# Mutating a minibinder against a Triatoma lipocalin domain

The target is a lipocalin/cytosolic fatty-acid binding domain-containing protein from Triatoma.

Target sequence: MTGFNPTSFFNGTWYVTHVKDKTSASVCQTFTTSTQDGKYKVEYKYNNGGQEYTVTCLTDQGGSPKLTFSCTRGESSTFQAEFTIMDTDYNDYAVFYRCVTFTSGSKADNYLVLRRDNSKKEIPAQAKSLTDPLDLKTCELTRTFVL

Starting binder: MTEEQLQRYKEAFKKAVREHPENVPSFYIAGDPNEEGDPDEVIDGLTARDFLALEMLFGIDFAAAVRAAQ

Computed backbone of the complex, before any changes:
């Protein structure tokens, strides 16, 4: 992707609607994005052990669709993740790659489709040439079974 | 990260809880919110920080894996 504009991208809400690897329901996140003190911010929440946690990721990099974010939970838990915006129109959709490289050199990554509107449950046609080879899985809400 | 990689890390974590609890980050055993005591503990090539990153980024509940192994 060329001509990436991080101020336009990191402004408002993005919903994850599709993922390549659906390792848990928690990969289907909601990103709250903004600019804070000259840095771009991504925040999301997840639940673990009956508790809700907030993750805050910050970067001061701009002008590149490949960004290194420093992510924290609370005061002490910090990791770095590489966020790559593969394609976006800023106001409807994005195709997003996220990768963490561990100290050992091993990697954990995923591919995501983001939408500004959570009611839009399909991948937009303009993204399909990029997303069709990825064989993505939908984040569409599954009815909770009452057993 | 694939479901196969995830399952490998979960099984290694459960095995460590049963067989080598000294290698399991104390946060997951004792529920200690302070991670400073476990920077060098390694399971299957991952540190305590790496497991926390898997939880925070990919939504993996390693505390549940500790409970299932007990």

All structures and binding effects here are model predictions, and experiments might show something different.

## 1. Y9A

Y9A is a predicted loss for binding. Binder Y9, in helix 1, only grazes target F102 and S106, yet with alanine the binder cannot be placed reliably. Such light contact hardly explains the result, though the ring may support the binder's own fold. Y9 stays.

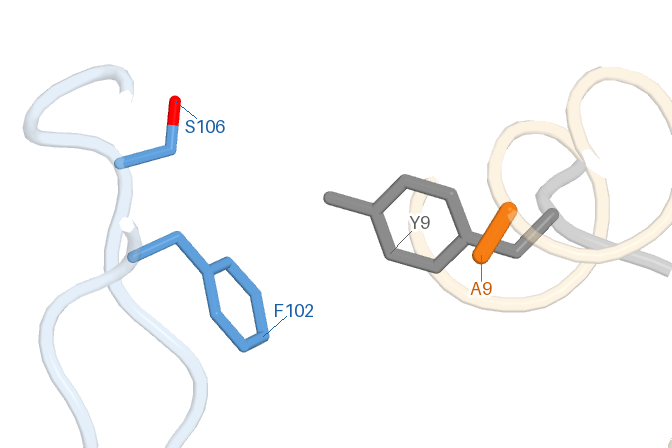
Y9A beside target F102 and S106, with the old side chain in gray, the new one in orange and target residues in blue. Each close-up shows one of several predicted models, with close polar atoms joined by dashes; the text counts only contacts that most of the models share.

## 2. L57K

In the L57K candidate, the modelled interaction with the target weakens. Binder L57, in helix 3, rests against target F79, R98 and V100, and its backbone hydrogen-bonds to target Q29 and R98. Lysine leaves the binding position uncertain, plausibly because a positive charge suits neither the hydrophobic neighbours nor the arginine. Leucine is kept.

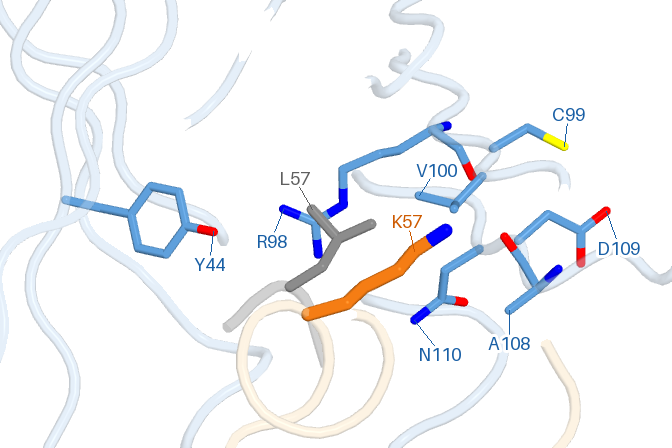
L57K laid onto the earlier design's pose, near target Y44, R98, V100 and D109.

## 3. L46W and A53F

After L46W and A53F, the binder is expected to bind more loosely. Its loop residue L46 leans on target F102, and A53 in helix 3 meets target F79. With both enlarged, no dependable complex emerges. Crowding against the target's rings is a possible cause, but neither mutation can be blamed individually. Both are dropped.

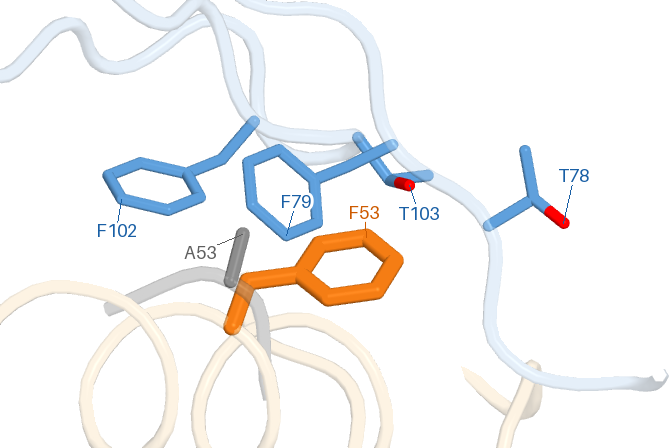
A53F with target T78, F79, F102 and T103.

## 4. L54Y

If L54Y is applied, predicted binding goes down. Binder L54, in helix 3, also lies against target F102, and the tyrosine version has no well-defined position on the target. A longer, rigid ring with a polar tip may fit poorly in the space leucine fills. L54 remains.

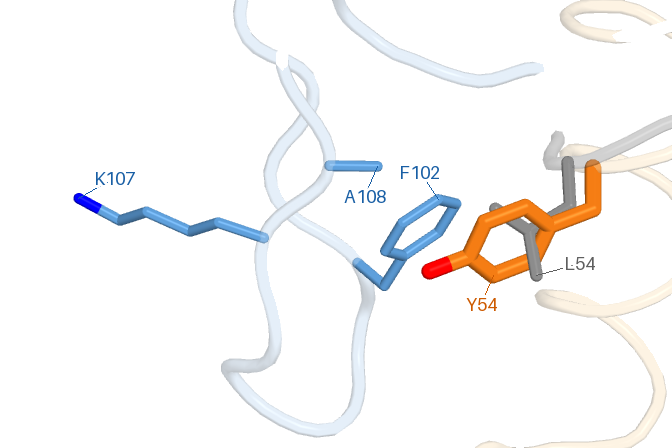
L54Y with target F102, K107 and A108.

## 5. F58K

F58K makes the binder bind worse in the model. Binder F58, in helix 3, covers target A108 and D109 while its backbone hydrogen-bonds to target S24. Lysine could in principle pair with the aspartate, but the predicted arrangement becomes unreliable. This suggests that the ring's broad nonpolar surface is worth more here than a complementary charge, and F58 is retained.

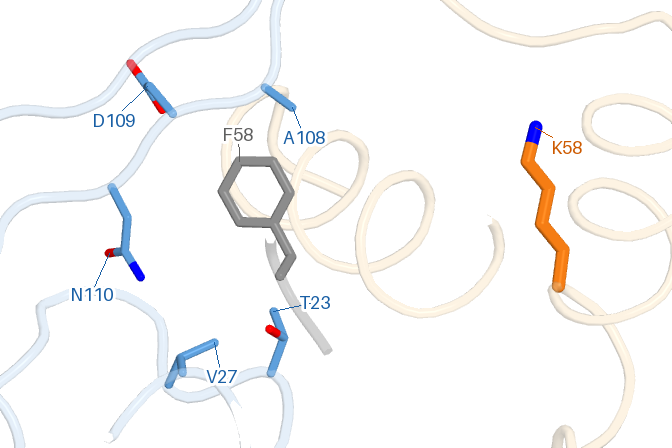
F58K laid onto the earlier design's pose, near target T23, V27, A108 and D109.

## 6. L57M and A65L

Together, L57M and A65L render the binder stickier toward the target in the prediction. Binder M57 keeps leucine's packing against target F79, R98 and V100 and the backbone bond to R98, though not the one to Q29. The backbone of binder I60 gains a hydrogen bond to target N48. Position 65, in binder helix 4, has no persistent target contact before or after.

Methionine is flexible and, unlike lysine, uncharged, which may suit this hydrophobic patch. The credit cannot be divided between the mutations, and both enter the best design so far.

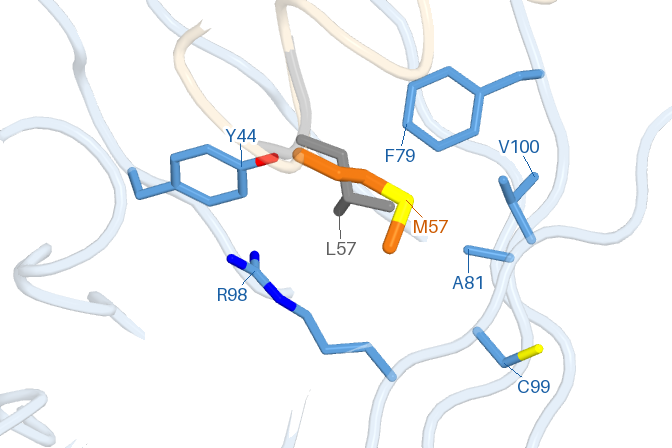
L57M with target Y44, F79, A81, R98 and V100.

## 7. S26T

S26T is predicted to be binding-neutral. Neither serine nor threonine at this binder loop position holds a lasting contact with the target, so the added methyl group has no evident partner. The mutation is set aside.

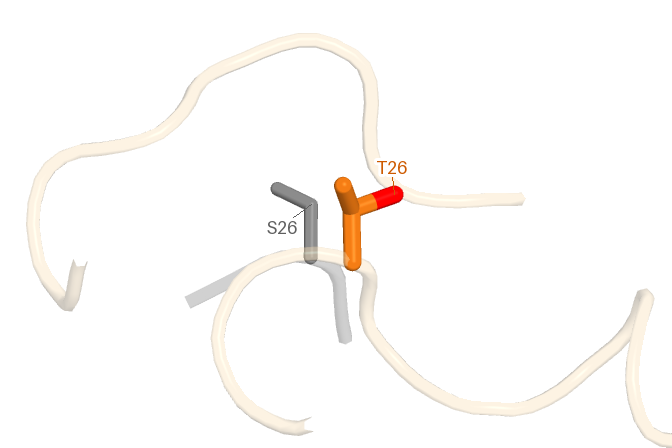
S26T, with no target residue close enough to be drawn.

## 8. G45E

In the G45E candidate, the computed interaction strengthens. Glycine in binder helix 2 only brushes target S104, whereas glutamate packs against it, and the binder shifts on the target. Binder T47 now hydrogen-bonds to target T103, and binder D50 bonds to both the side chain and backbone of T103. Meanwhile, binder M1 loses its hold on target D21, A108 and D109.

The new polar contacts along this target loop appear to outweigh those lost at the binder's N-terminus. E45 joins the best design so far.

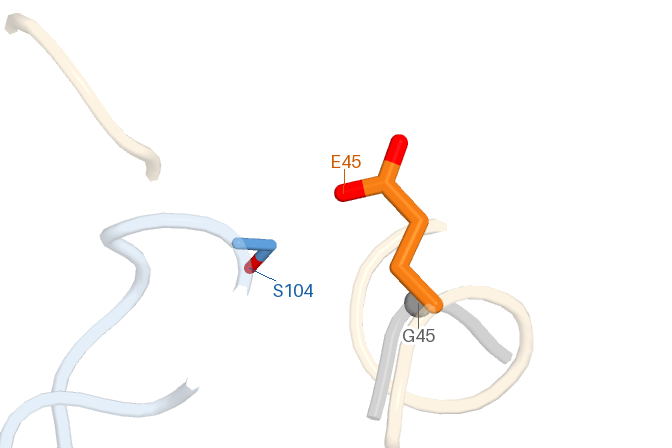
G45E next to target S104.

## 9. Y28H

After Y28H, the binder is expected to bind as before. Both residues at this binder loop position form a backbone-to-backbone hydrogen bond with target K107 and pack against target D109. The smaller histidine gives up packing on K107 but hydrogen-bonds to D109. Elsewhere, the backbone of binder S26 bonds to target D21, and binder E45 bonds to target S104. The changes seem to balance, and Y28 stays.

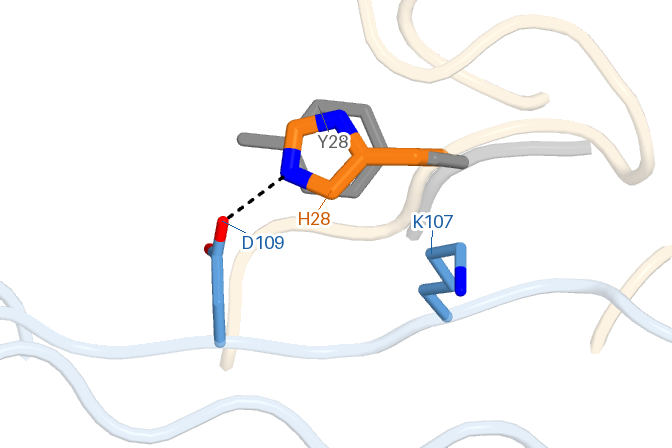
Y28H with target K107 and D109.

## 10. E22M

With E22M applied, predicted binding stays flat. This binder loop position makes no sustained target contact as glutamate or methionine, so the new hydrophobic side chain apparently has nothing on the target to cover. E22 is kept.

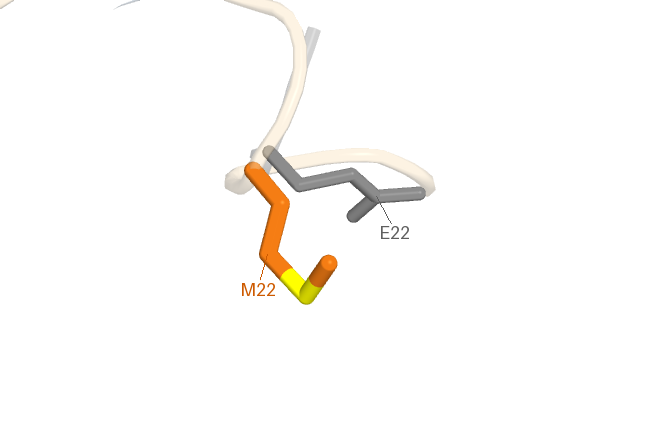
E22M, with no target residue near enough to appear.

## 11. E55N

E55N makes the binder bind no differently in the model. Binder E55, in helix 3, forms a salt bridge with target R73, hydrogen-bonds to target Y46 and packs against Y46 and N48. Asparagine gives up the salt bridge but hydrogen-bonds to Y46, N48 and R73, while binder M57 picks up target C99. A neutral amide therefore seems able to stand in for the charge. The best design so far keeps E55.

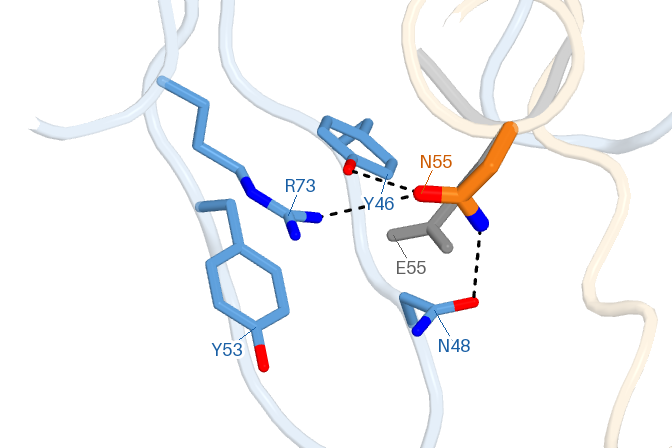
E55N among target Y46, N48, Y53 and R73.

## 12. V17A

V17A renders the binder stickier toward the target, as modelled. Position 17, in binder helix 1, has no regular target contact with either side chain, but binder F58 now packs against target V100. The effect is presumably indirect: alanine favors helices more than valine does, and its smaller size may let the binder settle differently. A17 is carried forward.

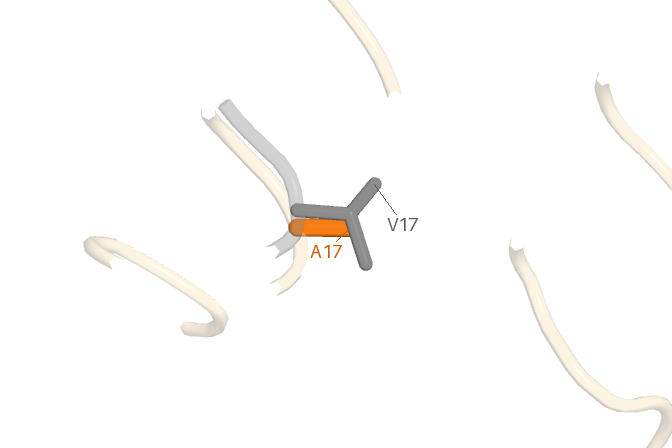
V17A, with no target residue within drawing range.

## 13. Y28H with A17 in place

Y28H is predicted to be binding-neutral on this background too. Binder H28 preserves the backbone bond to target K107 and hydrogen-bonds to target D109, but loses tyrosine's packing against both. Binder S26 gains a bond to target D21, binder P25 leaves target A108, and binder M57 trades target F83 for C99. Polar contact again seems to offset lost packing, and tyrosine remains.

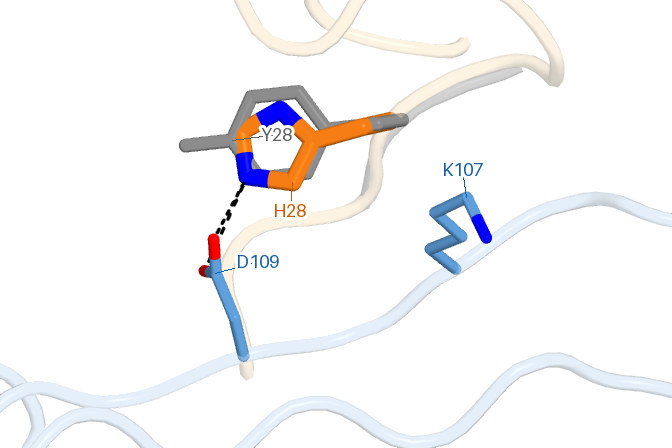
Y28H in the A17 background, beside target K107 and D109.

## 14. A30P and E55A

In the candidate with A30P and E55A, the predicted interaction weakens. Proline in the binder's loop keeps alanine's contact with target G105 and adds S106. Binder A55 only skims target Y46 and N48, losing the hydrogen bond to Y46 and the salt bridge to target R73. Binder D61 gains a bond to the backbone of target G49.

Since asparagine is tolerated at position 55, losing polar contacts altogether is a plausible cause. Proline may also strain the loop, and the two effects are not separated. Neither mutation is kept.

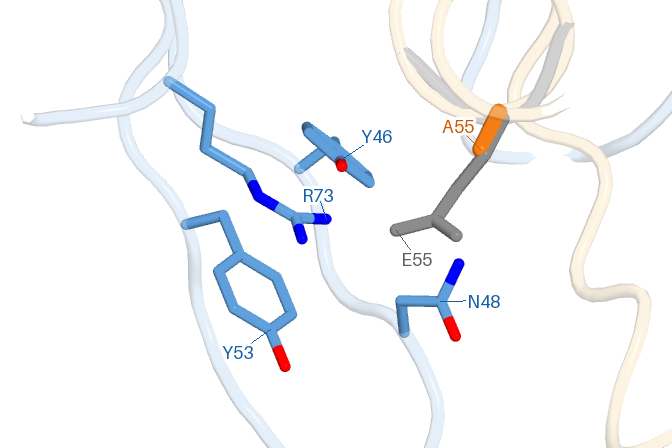
E55A among target Y46, N48, Y53 and R73.

## 15. T47S and M56Y

After T47S and M56Y, the binder is expected to bind more loosely. Serine in the binder's loop retains the hydrogen bond to target T103 but loses threonine's packing there. In helix 3, binder M56 nestles among target Y46, V55, T72, R73 and F79, with a backbone bond to target Y44. Tyrosine keeps most of this and hydrogen-bonds to R73, but no longer reaches T72.

Nearby, binder L52 loses target S77, and binder E55 loses its bond to target Y46 and its packing on N48. The rigid ring may displace its neighbours, though T47S could contribute as well. Both mutations are dropped.

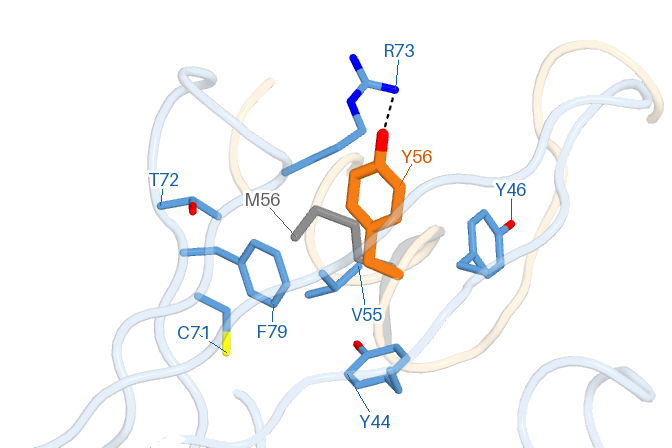
M56Y with target Y44, Y46, V55, T72, R73 and F79.

## 16. V24A and S26T

If V24A and S26T are applied together, predicted binding goes up. In this binder loop, V24 only grazes target T23, and alanine lightly touches target D21, T23 and L147. Binder S26 has only glancing contacts, whereas T26 hydrogen-bonds to target D21 through both backbone and side chain. Binder Y28 gains a bond to target D109, and binder F58 gains packing on target T23 and a backbone bond to S24. Binder P25 loses target A108.

S26T alone is neutral in candidate 7, so threonine may need room made by A24, or the intervening G45E and V17A. V24A is not tested alone. Both mutations enter the best design so far.

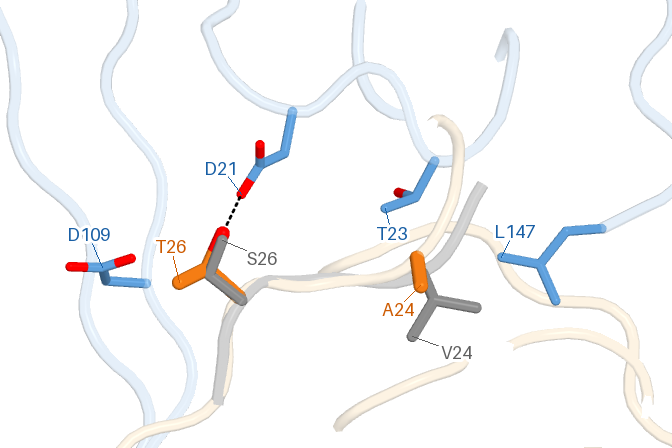
V24A and S26T with target D21, T23, D109 and L147.

## 17. L52N

L52N makes no clear difference to modelled binding. Binder L52, in helix 3, rests on target S77, while asparagine only brushes S77 and T78. Binder M56 takes up contact with S77, possibly compensating, and binder M57 loses target F83. Leucine seems dispensable here, but the mutation is not adopted.

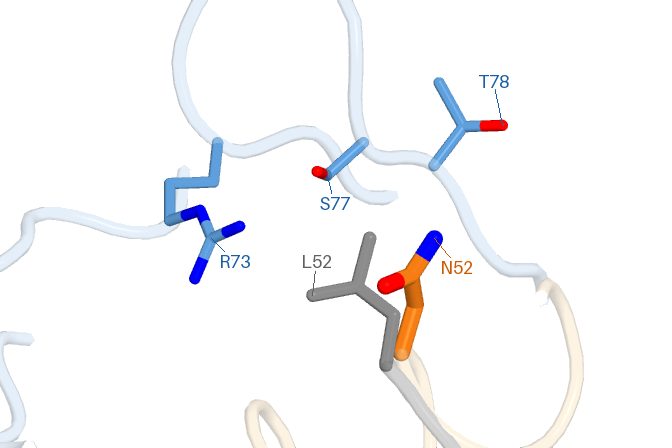
L52N near target R73, S77 and T78.

## The resulting design

Candidate 16 is the best overall, carrying V17A, V24A, S26T, G45E, L57M and A65L. Its predicted binding is far better than that of the starting binder, and its interface is modelled with confidence. Binder L65 now joins F13, A16 and N23 in packing against target L147.

Final binder: MTEEQLQRYKEAFKKAAREHPENAPTFYIAGDPNEEGDPDEVIDELTARDFLALEMMFGIDFAALVRAAQ

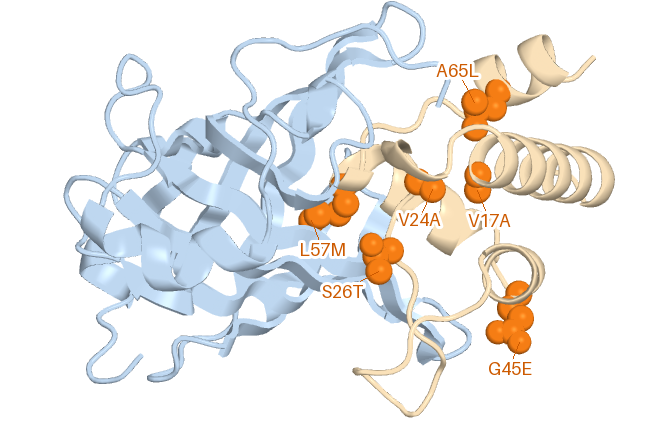
The final complex, with the target in pale blue, the binder in pale orange and side chains that differ from the start as orange spheres.

## What this target wants from a binder

The predictions favor a largely hydrophobic helix 3 at the heart of the interface. Binder M56 sits between target Y46, R73 and F79, M57 covers target F79, F83, R98 and V100, and F58 lies over target T23, A108 and D109. Binder L46 and L54 meet target F102, and the small A53 faces target F79.

Around this core, they favor hydrogen-bonding side chains. Glutamate or asparagine at binder position 55 suits target Y46 and R73. Binder E45, T47 and D50 engage target T103 and S104, and binder T26, with A24 nearby, engages target D21. Tyrosine or histidine at binder position 28 serves target K107 and D109. In the binder's helix 1, the model prefers alanine at 17 and tyrosine at 9, for reasons that direct contacts do not settle.

The predictions argue against lysine at binder positions 57 and 58 and tyrosine at 54. They also discourage large aromatics at 46, 53 and 56 and alanine at 55, although each of these is tested only alongside another mutation.